# Designing a minibinder against a DUF559 domain-containing protein

The target was a DUF559 domain-containing protein from Acidipropionibacterium virtanenii.

Target sequence: MMRAHLAALGCPLPVLQFVLRDPDGRFVSRNDFGWPDWKVVAEYDGMGKYTTLLKPGETAADAIAREKAREADIRAQGYEFTRFMAQDLRKPEKAAARLMKLLRANGYRG

Starting binder sequence: MNVSEEEISRIEGEFALALMLGFFAGIDISKFIEEFYEIEKLREEDKEEYYRSLQKLKRKLEEELKKRQ

Predicted structure:
């Protein structure tokens, strides 16, 4: 079923709410979507990257720095990271192409 | 019920994924996008109804995806 489903859909299905851990089992991240076979994770951010991630008392610069550190931790595990935005709900083709490019760069052959 | 912004973001992301899968599967996703435009108006007015409507739309698209399996 999974392989027939992937062939019919043209894109592999993710693990939803994927938890990434380092080799010691320590938590690294939880992402909306994970493709562990090809070491890709993705998140949805409907309001824009940094303004929707602000915590109480945090500046935009603080949020940018925190998110860059988080992405670095993900990449340290050999994973690639991408985001889906609100505009992708209205015009998903570019986001789909970006995702497929990452999967293929990491060994996906579909 | 009270729907959190986190729950709304989650369903929006799952719908975005379903749209991308539908695009790759050759489904005419334009109708789903048009219906989403109508539903989107509820996001600021009635988050619970927005959530329920989007969940229904997502499930409808997922049913179309299952036909392609």
């Amino acid at each position: 079923m999974m392989r027939a489903h992937l062939a019919a859909l043209g894109c592999p299905l993710p693990v939803l709410q994927f938890v990434l851990r380092d080799p010691d089992g320590r938590f690294v991240s939880r992402n909306d979507f994970g493709w562990p076979d090809w070491k890709v994770v993705a998140e949805y951010d409907g309001m824009g990257k940094y303004t929707t991630l602000l915590k109480p008392g945090e500046t935009a610069a603080d949020a940018i720095a925190r998110e860059k550190a988080r992405e670095a931790d993900i990449r340290a595990q050999g994973y690639e990271f991408t985001r889906f935005m609100a505009q992708d709900l209205r015009k998903p083709e570019k986001a789909a192409a970006r995702l497929m490019k990452l999967l293929r760069a990491n060994g996906y052959r579909g | 019920m009270n729907v959190s912004e986190e729950e709304i973001s989650r369903i929006e992301g799952e719908f975005a994924l379903a749209l991308m899968l539908g695009f790759f599967a050759g489904i005419d996703i334009s109708k789903f996008i048009e219906e989403f435009y109508e539903i989107e108006k509820l996001r600021e007015e009635d988050k619970e109804e927005y959530y329920r409507s989007l969940q229904k739309l997502k499930r409808k698209l997922e049913e179309e995806l299952k036909k392609r399996q």

All structures and binding effects described here are computed estimates that only experiments could confirm.

## Along the binder's first helix

Round 1 changed binder glutamate 5 to proline, and predicted affinity decreased. Glu5, early in the first helix, had no consistent contact with the target, and the variant could not be placed with confidence. Proline lacks a backbone amide hydrogen and may have disturbed the helix.

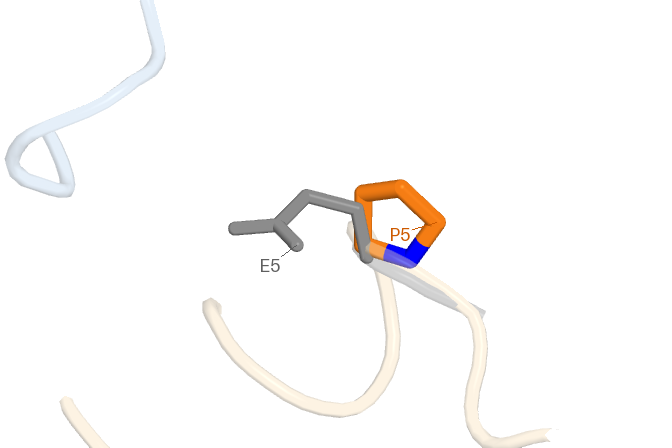
Binder glutamate 5 to proline, with the old side chain gray and the new one orange; target residues, blue in the close-ups, are too distant to appear here. In every panel, a dashed line is a polar contact in that particular model; the text goes by what most predictions agree on, which may be fewer bonds.

In round 2, binder phenylalanine 24 to tyrosine had a negative predicted effect. Phe24 had rested against target Cys11, Ala96 and Met100, whereas the tyrosine variant had no reliable binding position. The added hydroxyl may have been hard to accommodate in these largely nonpolar surroundings.

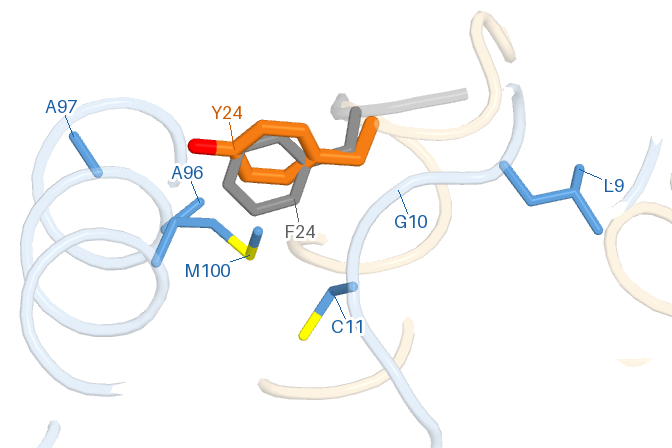
Binder phenylalanine 24 to tyrosine, near target Cys11, Ala96 and Met100.

Changing binder glutamate 12 to aspartate in round 3 made the design much less likely to bind, by the model. Glu12 had lain against target Tyr44 and formed a hydrogen bond with it; with aspartate, the binder's placement became uncertain. Aspartate keeps the charge but is one carbon shorter, which suggested that reach mattered here.

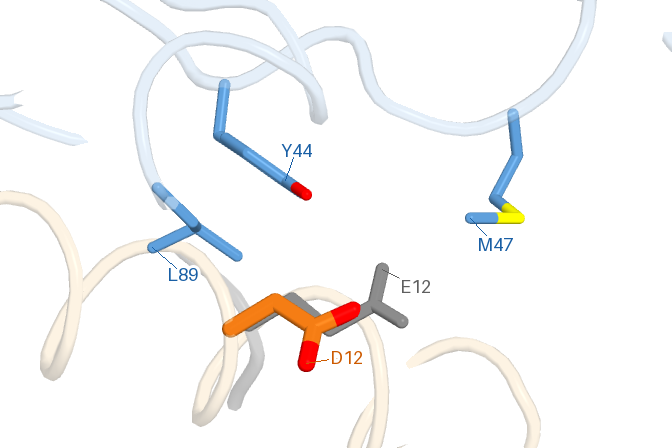
Binder glutamate 12 to aspartate, with target Tyr44, Met47 and Leu89.

Round 4 changed binder leucine 21 to isoleucine, and predicted affinity fell. Leu21 had touched Cys11 in a target loop, and the variant yielded no dependable complex. Isoleucine is similarly hydrophobic but branches closer to the backbone, a difference that this starting design may have tolerated poorly.

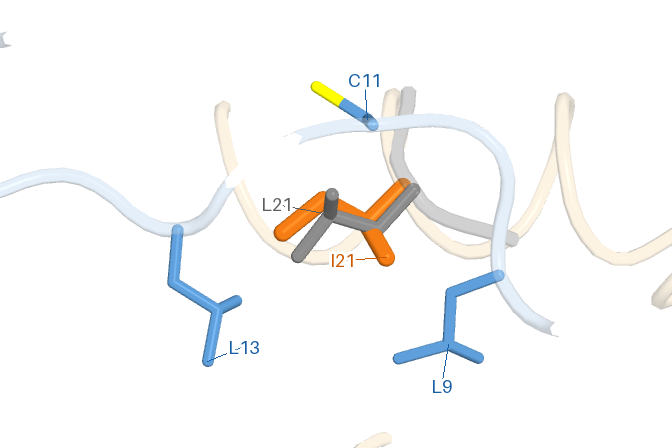
Binder leucine 21 to isoleucine, beside target Leu9, Cys11 and Leu13.

With binder glutamate 12 to tryptophan in round 5, the predicted effect was strongly negative. The change removed the carboxylate that had bonded to target Tyr44, and the model could not settle on a bound arrangement. Since both a shorter acid and a bulky aromatic ring fared badly, the site probably called for glutamate's combination of length and hydrogen bonding.

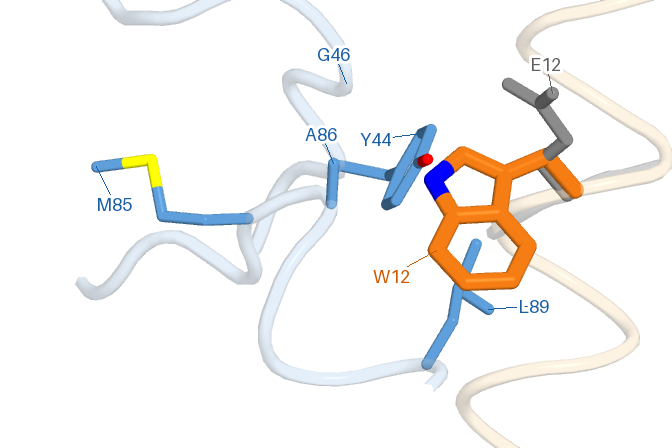
Binder glutamate 12 to tryptophan, overlaid on the earlier design's pose, near target Tyr44, Gly46 and Leu89.

In round 6, binder serine 9 to threonine lowered predicted affinity. Ser9 had only grazed target Tyr44, and the threonine variant could not be positioned reliably. So faint a contact did not explain the result, although threonine is generally less comfortable in a helix. The starting design remained the template.

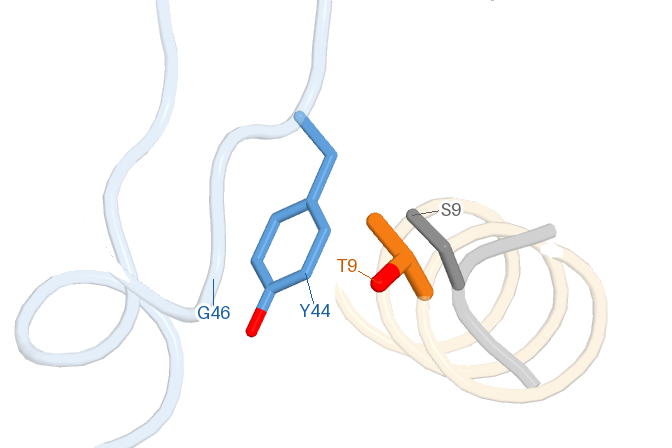
Binder serine 9 to threonine, near target Tyr44 and Gly46.

## The target's strands and adjoining loops

Round 7 changed binder leucine 17 to methionine, and predicted affinity increased. Leu17, in the first helix, had contacted target Pro14 and Phe33. Methionine kept these partners and also reached Trp35 and Phe84 on the target's strands and Leu99 on a helix. Its longer, flexible side chain probably fitted further into this aromatic patch, where sulfur can interact favorably with the rings.

Elsewhere, binder Phe15 gained contact with target Leu89, and binder Gln69 exchanged its packing against target His5 for contact with target Leu9. The Met17 variant became the template.

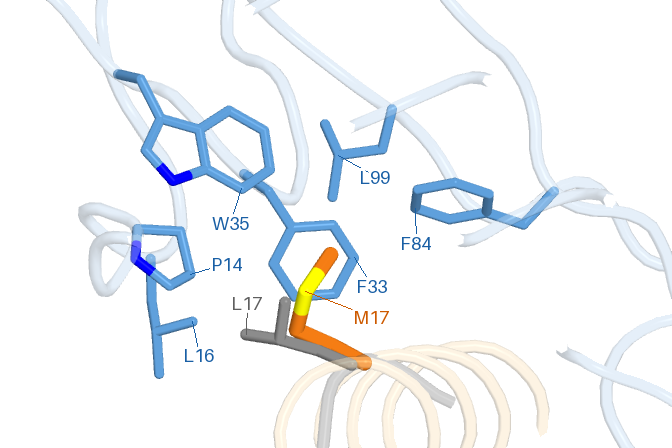
Binder leucine 17 to methionine, among target Pro14, Phe33, Trp35, Phe84 and Leu99.

Binder serine 9 to tryptophan, in round 8, left the design less likely to bind, by the model. Serine had brushed target Tyr44 and Lys49. Tryptophan instead lay against target Leu53, while binder Glu12 lost a contact with target Leu89. The large ring may have gained its outlying contact at the expense of the neighboring fit.

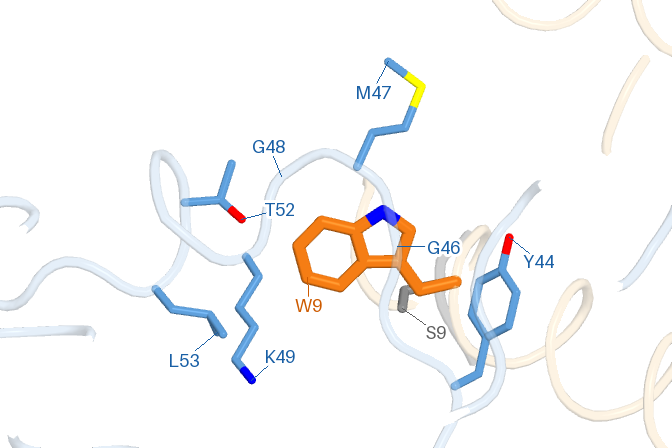
Binder serine 9 to tryptophan, with target Tyr44, Lys49 and Leu53 among the surrounding residues.

## The target's helical surfaces

Round 9 changed binder isoleucine 33 to leucine, and predicted affinity dropped sharply. From the second helix, Ile33 had touched target Arg90 and Pro92, but leucine retained only Pro92. Binder Glu12 also lost its hydrogen bond to target Tyr44, and binder Glu12 and Leu19 both lost contact with target Leu89. These distant losses suggested that the shape of this side chain helped seat the whole binder.

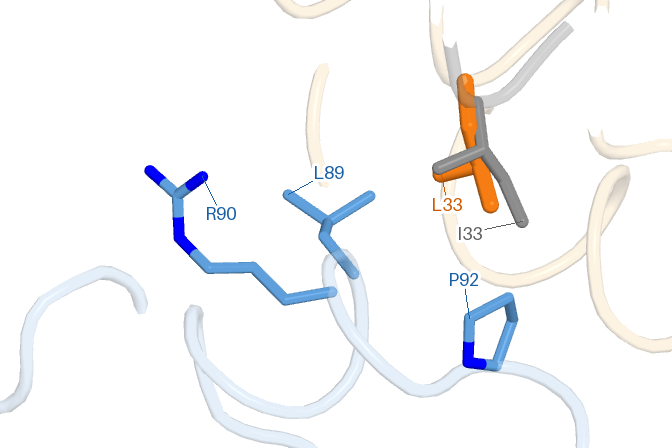
Binder isoleucine 33 to leucine, facing target Leu89, Arg90 and Pro92.

In round 10, binder alanine 25 to leucine had a large negative predicted effect. Ala25, in the first helix, had sat against target Leu9, with a hydrogen bond joining their backbones. The variant had no trustworthy bound position. Such a close backbone approach probably left too little room for a larger side chain.

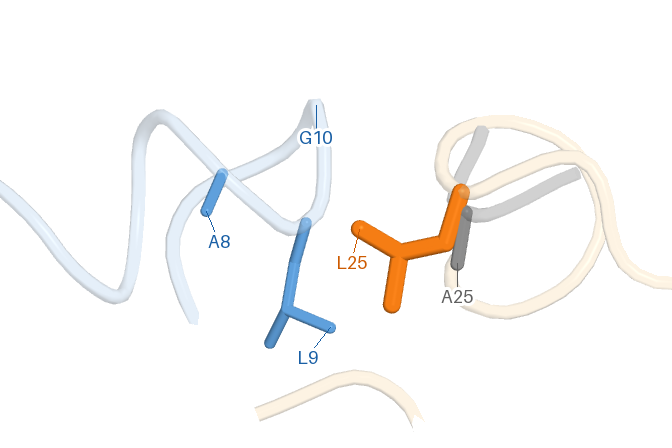
Binder alanine 25 to leucine, overlaid on the earlier design's pose, beside target Ala8, Leu9 and Gly10.

Changing binder leucine 19 to alanine in round 11 greatly reduced predicted affinity. Leu19 had spanned target Leu89 and Pro92 from the first helix, whereas alanine reached only Pro92. The backbone hydrogen bond between binder Ala25 and target Leu9 also disappeared, as did the contact between binder Ile33 and target Arg90. Removing this hydrophobic bulk seemed to loosen the interface well beyond the changed site.

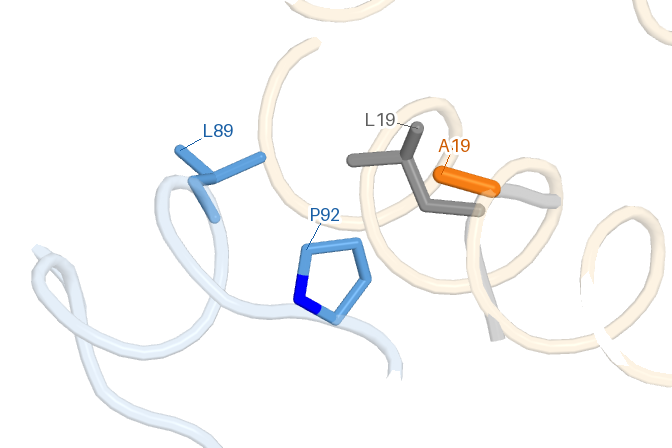
Binder leucine 19 to alanine, opposite target Leu89 and Pro92.

After round 12 changed binder glutamate 40 to asparagine, the design was far less likely to bind, by the model. Glu40, on the second helix, had formed a salt bridge with target Arg90, and without it the predicted complex was unreliable. Asparagine is shorter and uncharged, so the loss of charge, reach or both could have been responsible.

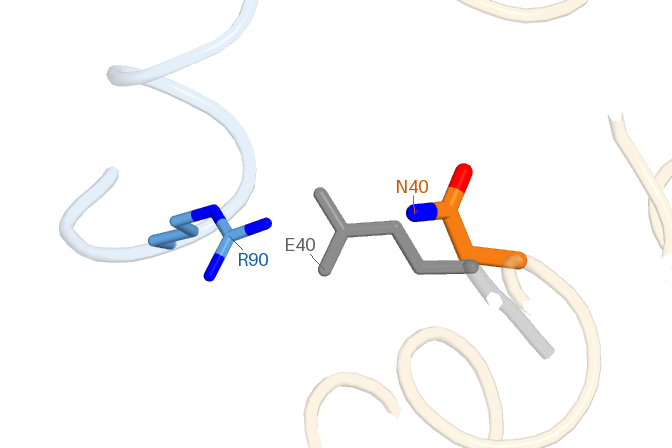
Binder glutamate 40 to asparagine, with target Arg90.

For binder phenylalanine 36 to threonine, in round 13, the predicted effect was negative. Phe36 had extended from the second helix to target Leu89, while threonine made no lasting contact with the target. The small, polar side chain probably left part of that leucine uncovered. The template still differed from the start only at Met17.

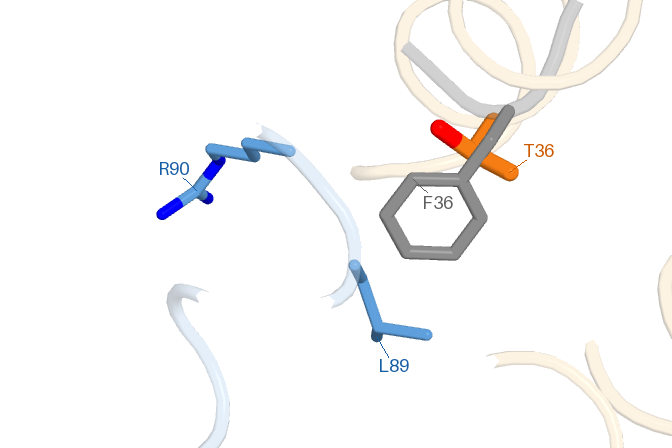
Binder phenylalanine 36 to threonine, near target Leu89 and Arg90.

## The middle of the binder's first helix

Round 14 changed binder methionine 20 to isoleucine, with a positive predicted effect. Both side chains contacted target Phe84, Ala95 and Ala96. Binder Ile29 gained contact with target Pro92, while binder Ala16 lost target Leu89 and binder Met17 lost target Leu99. These shifts did not clearly explain the gain, though the compact, less flexible isoleucine may have filled the same hydrophobic site more snugly. Ile20 joined Met17 in the template.

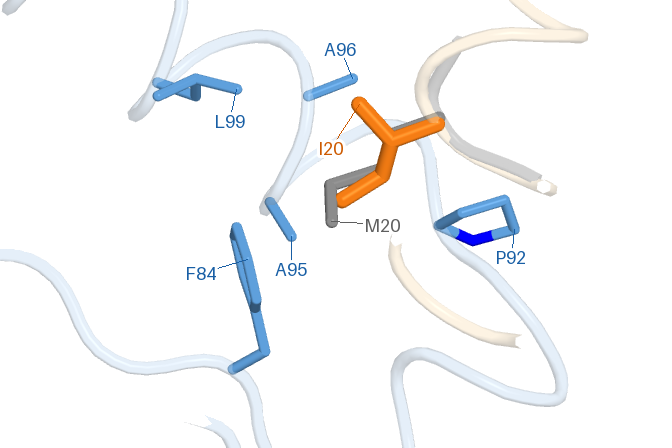
Binder methionine 20 to isoleucine, among target Phe84, Pro92, Ala95, Ala96 and Leu99.

In round 15, binder alanine 16 to leucine raised predicted affinity. Alanine had only skimmed target Leu89, but leucine nestled against target Tyr44, Phe84, Asp88, Leu89 and Pro92. It apparently filled a mostly hydrophobic space between the target's strands and helices. That seemed to outweigh the contacts lost between binder Leu19 and target Leu89 and between binder Ile33 and target Arg90. Leu16 was carried into the template.

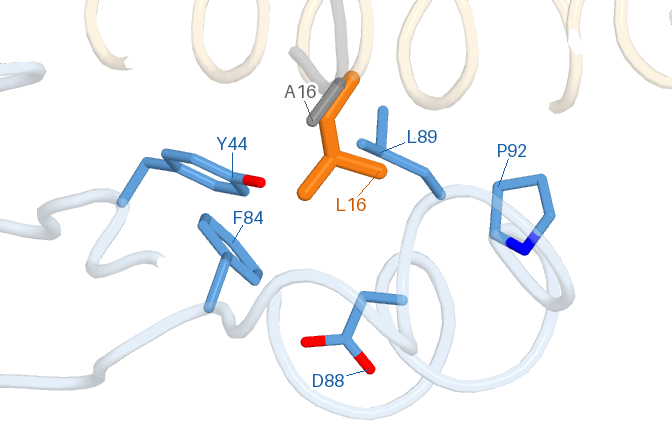
Binder alanine 16 to leucine, surrounded by target Tyr44, Phe84, Asp88, Leu89 and Pro92.

## The margins of the interface

Round 16 changed binder serine 9 to asparagine, and predicted affinity stayed about the same. Serine had lightly touched target Tyr44 and Gly46. Asparagine formed hydrogen bonds to the backbone of both and leaned against Tyr44. These bonds may have done little more than replace bonds to water, and the template kept serine.

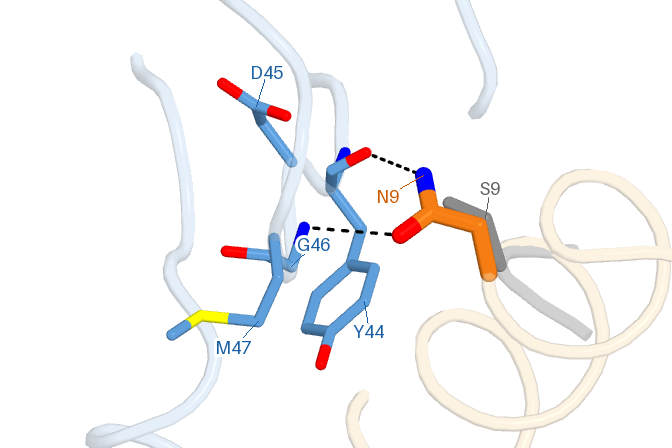
Binder serine 9 to asparagine, beside target Tyr44, Asp45, Gly46 and Met47.

Binder phenylalanine 24 to serine, in round 17, had an essentially neutral predicted effect. Serine preserved the contacts with target Gly10 and Cys11 but gave up those with Ala96 and Met100. The ring thus appeared dispensable in this template, although the change was not kept. The earlier loss with tyrosine may have reflected extra bulk or a less tolerant starting design, since a hydroxyl as such was acceptable here.

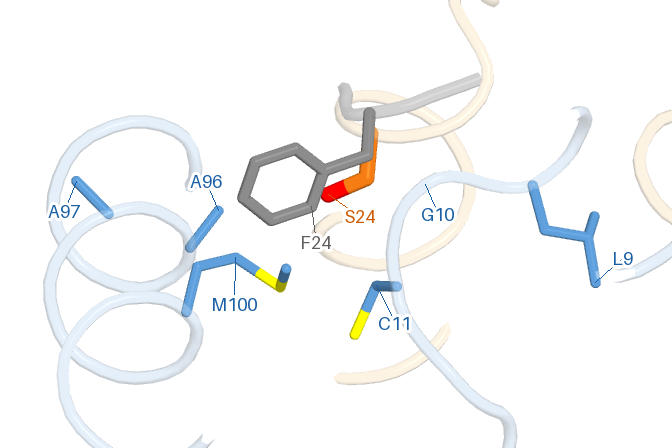
Binder phenylalanine 24 to serine, near target Gly10, Cys11, Ala96 and Met100.

With binder phenylalanine 32 to tyrosine in round 18, the design was about as likely to bind as the template, by the model. Neither side chain at this second-helix position touched the target consistently, so the added hydroxyl probably had little influence on the interface. Phe32 was retained.

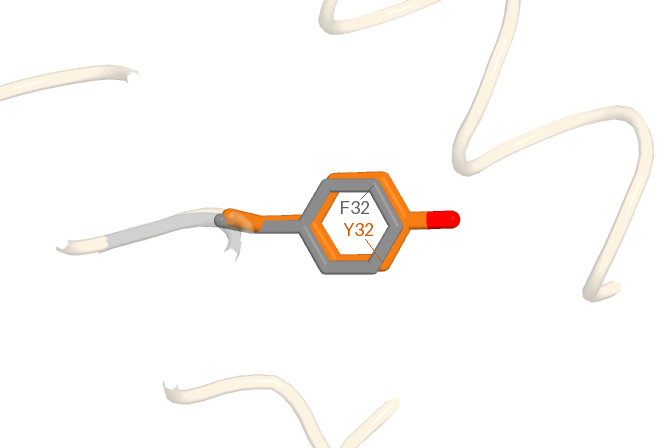
Binder phenylalanine 32 to tyrosine, with no target residue near enough to be drawn.

Round 19 changed binder leucine 21 to isoleucine, now in the template containing Leu16, Met17 and Ile20, and predicted affinity was little changed. Leucine had contacted target Cys11 and Leu13; isoleucine kept Leu13 and traded Cys11 for target Leu9. The same change had been unfavorable in round 4, so the better-filled interface nearby may have made this position more forgiving. The template kept Leu21.

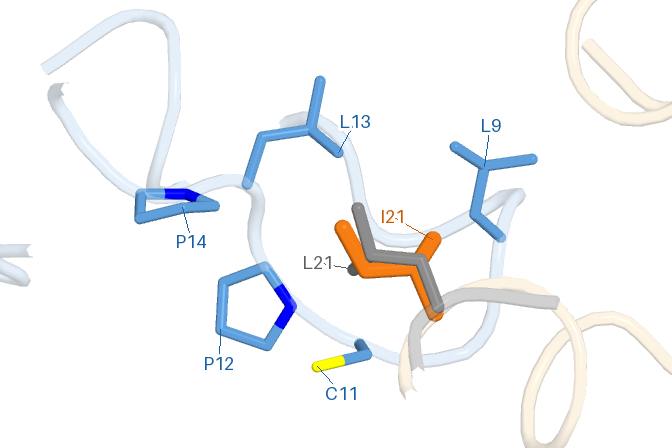
Binder leucine 21 to isoleucine, alongside target Leu9, Cys11 and Leu13.

## The resulting design

The best design was the template from round 15, which combined leucine 17 to methionine, methionine 20 to isoleucine and alanine 16 to leucine. Its predicted affinity was much higher than that of the starting design, and its interface was modelled with confidence.

Final binder sequence: MNVSEEEISRIEGEFLMALILGFFAGIDISKFIEEFYEIEKLREEDKEEYYRSLQKLKRKLEEELKKRQ

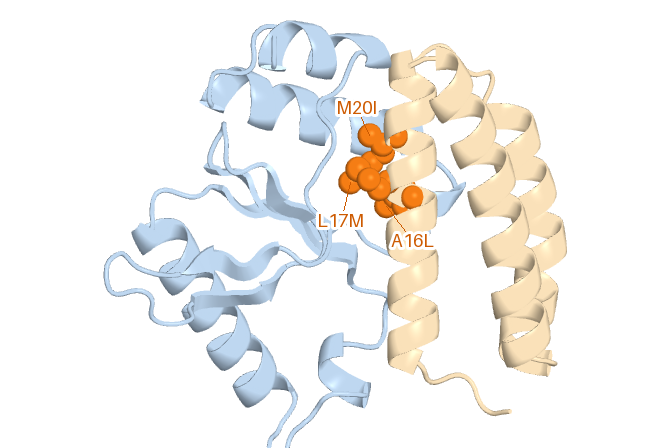
The whole final complex, with the target pale blue, the binder pale orange and the side chains that differ from the start shown as orange spheres.

## What the target favored

The predictions favored well-fitted hydrophobic side chains in the middle of the binder's first helix: leucine at 16 between target Tyr44, Phe84 and Leu89, flexible methionine at 17 against target Phe33, Trp35 and Phe84, and compact isoleucine at 20 against target Ala95 and Ala96. Around target Leu89, Arg90 and Pro92, they favored keeping binder Leu19, Ile33 and Phe36.

The preferred polar anchors were binder Glu12, hydrogen bonded to target Tyr44, and binder Glu40, paired with target Arg90. Alanine at binder position 25 suited the close backbone approach to target Leu9. Binder positions 9, 21, 24 and 32 each tolerated a substitution in the final template, without a predicted gain.

The predictions argued against replacing either anchoring glutamate, shrinking binder Leu19 or Phe36, exchanging binder Ile33 for leucine, or enlarging binder Ala25. They also disfavored proline at binder position 5, threonine or tryptophan at 9 and, in the starting design, isoleucine at 21 or tyrosine at 24. Overall, they rewarded a closer fit in the central hydrophobic surface, while new contacts at its edge brought no benefit.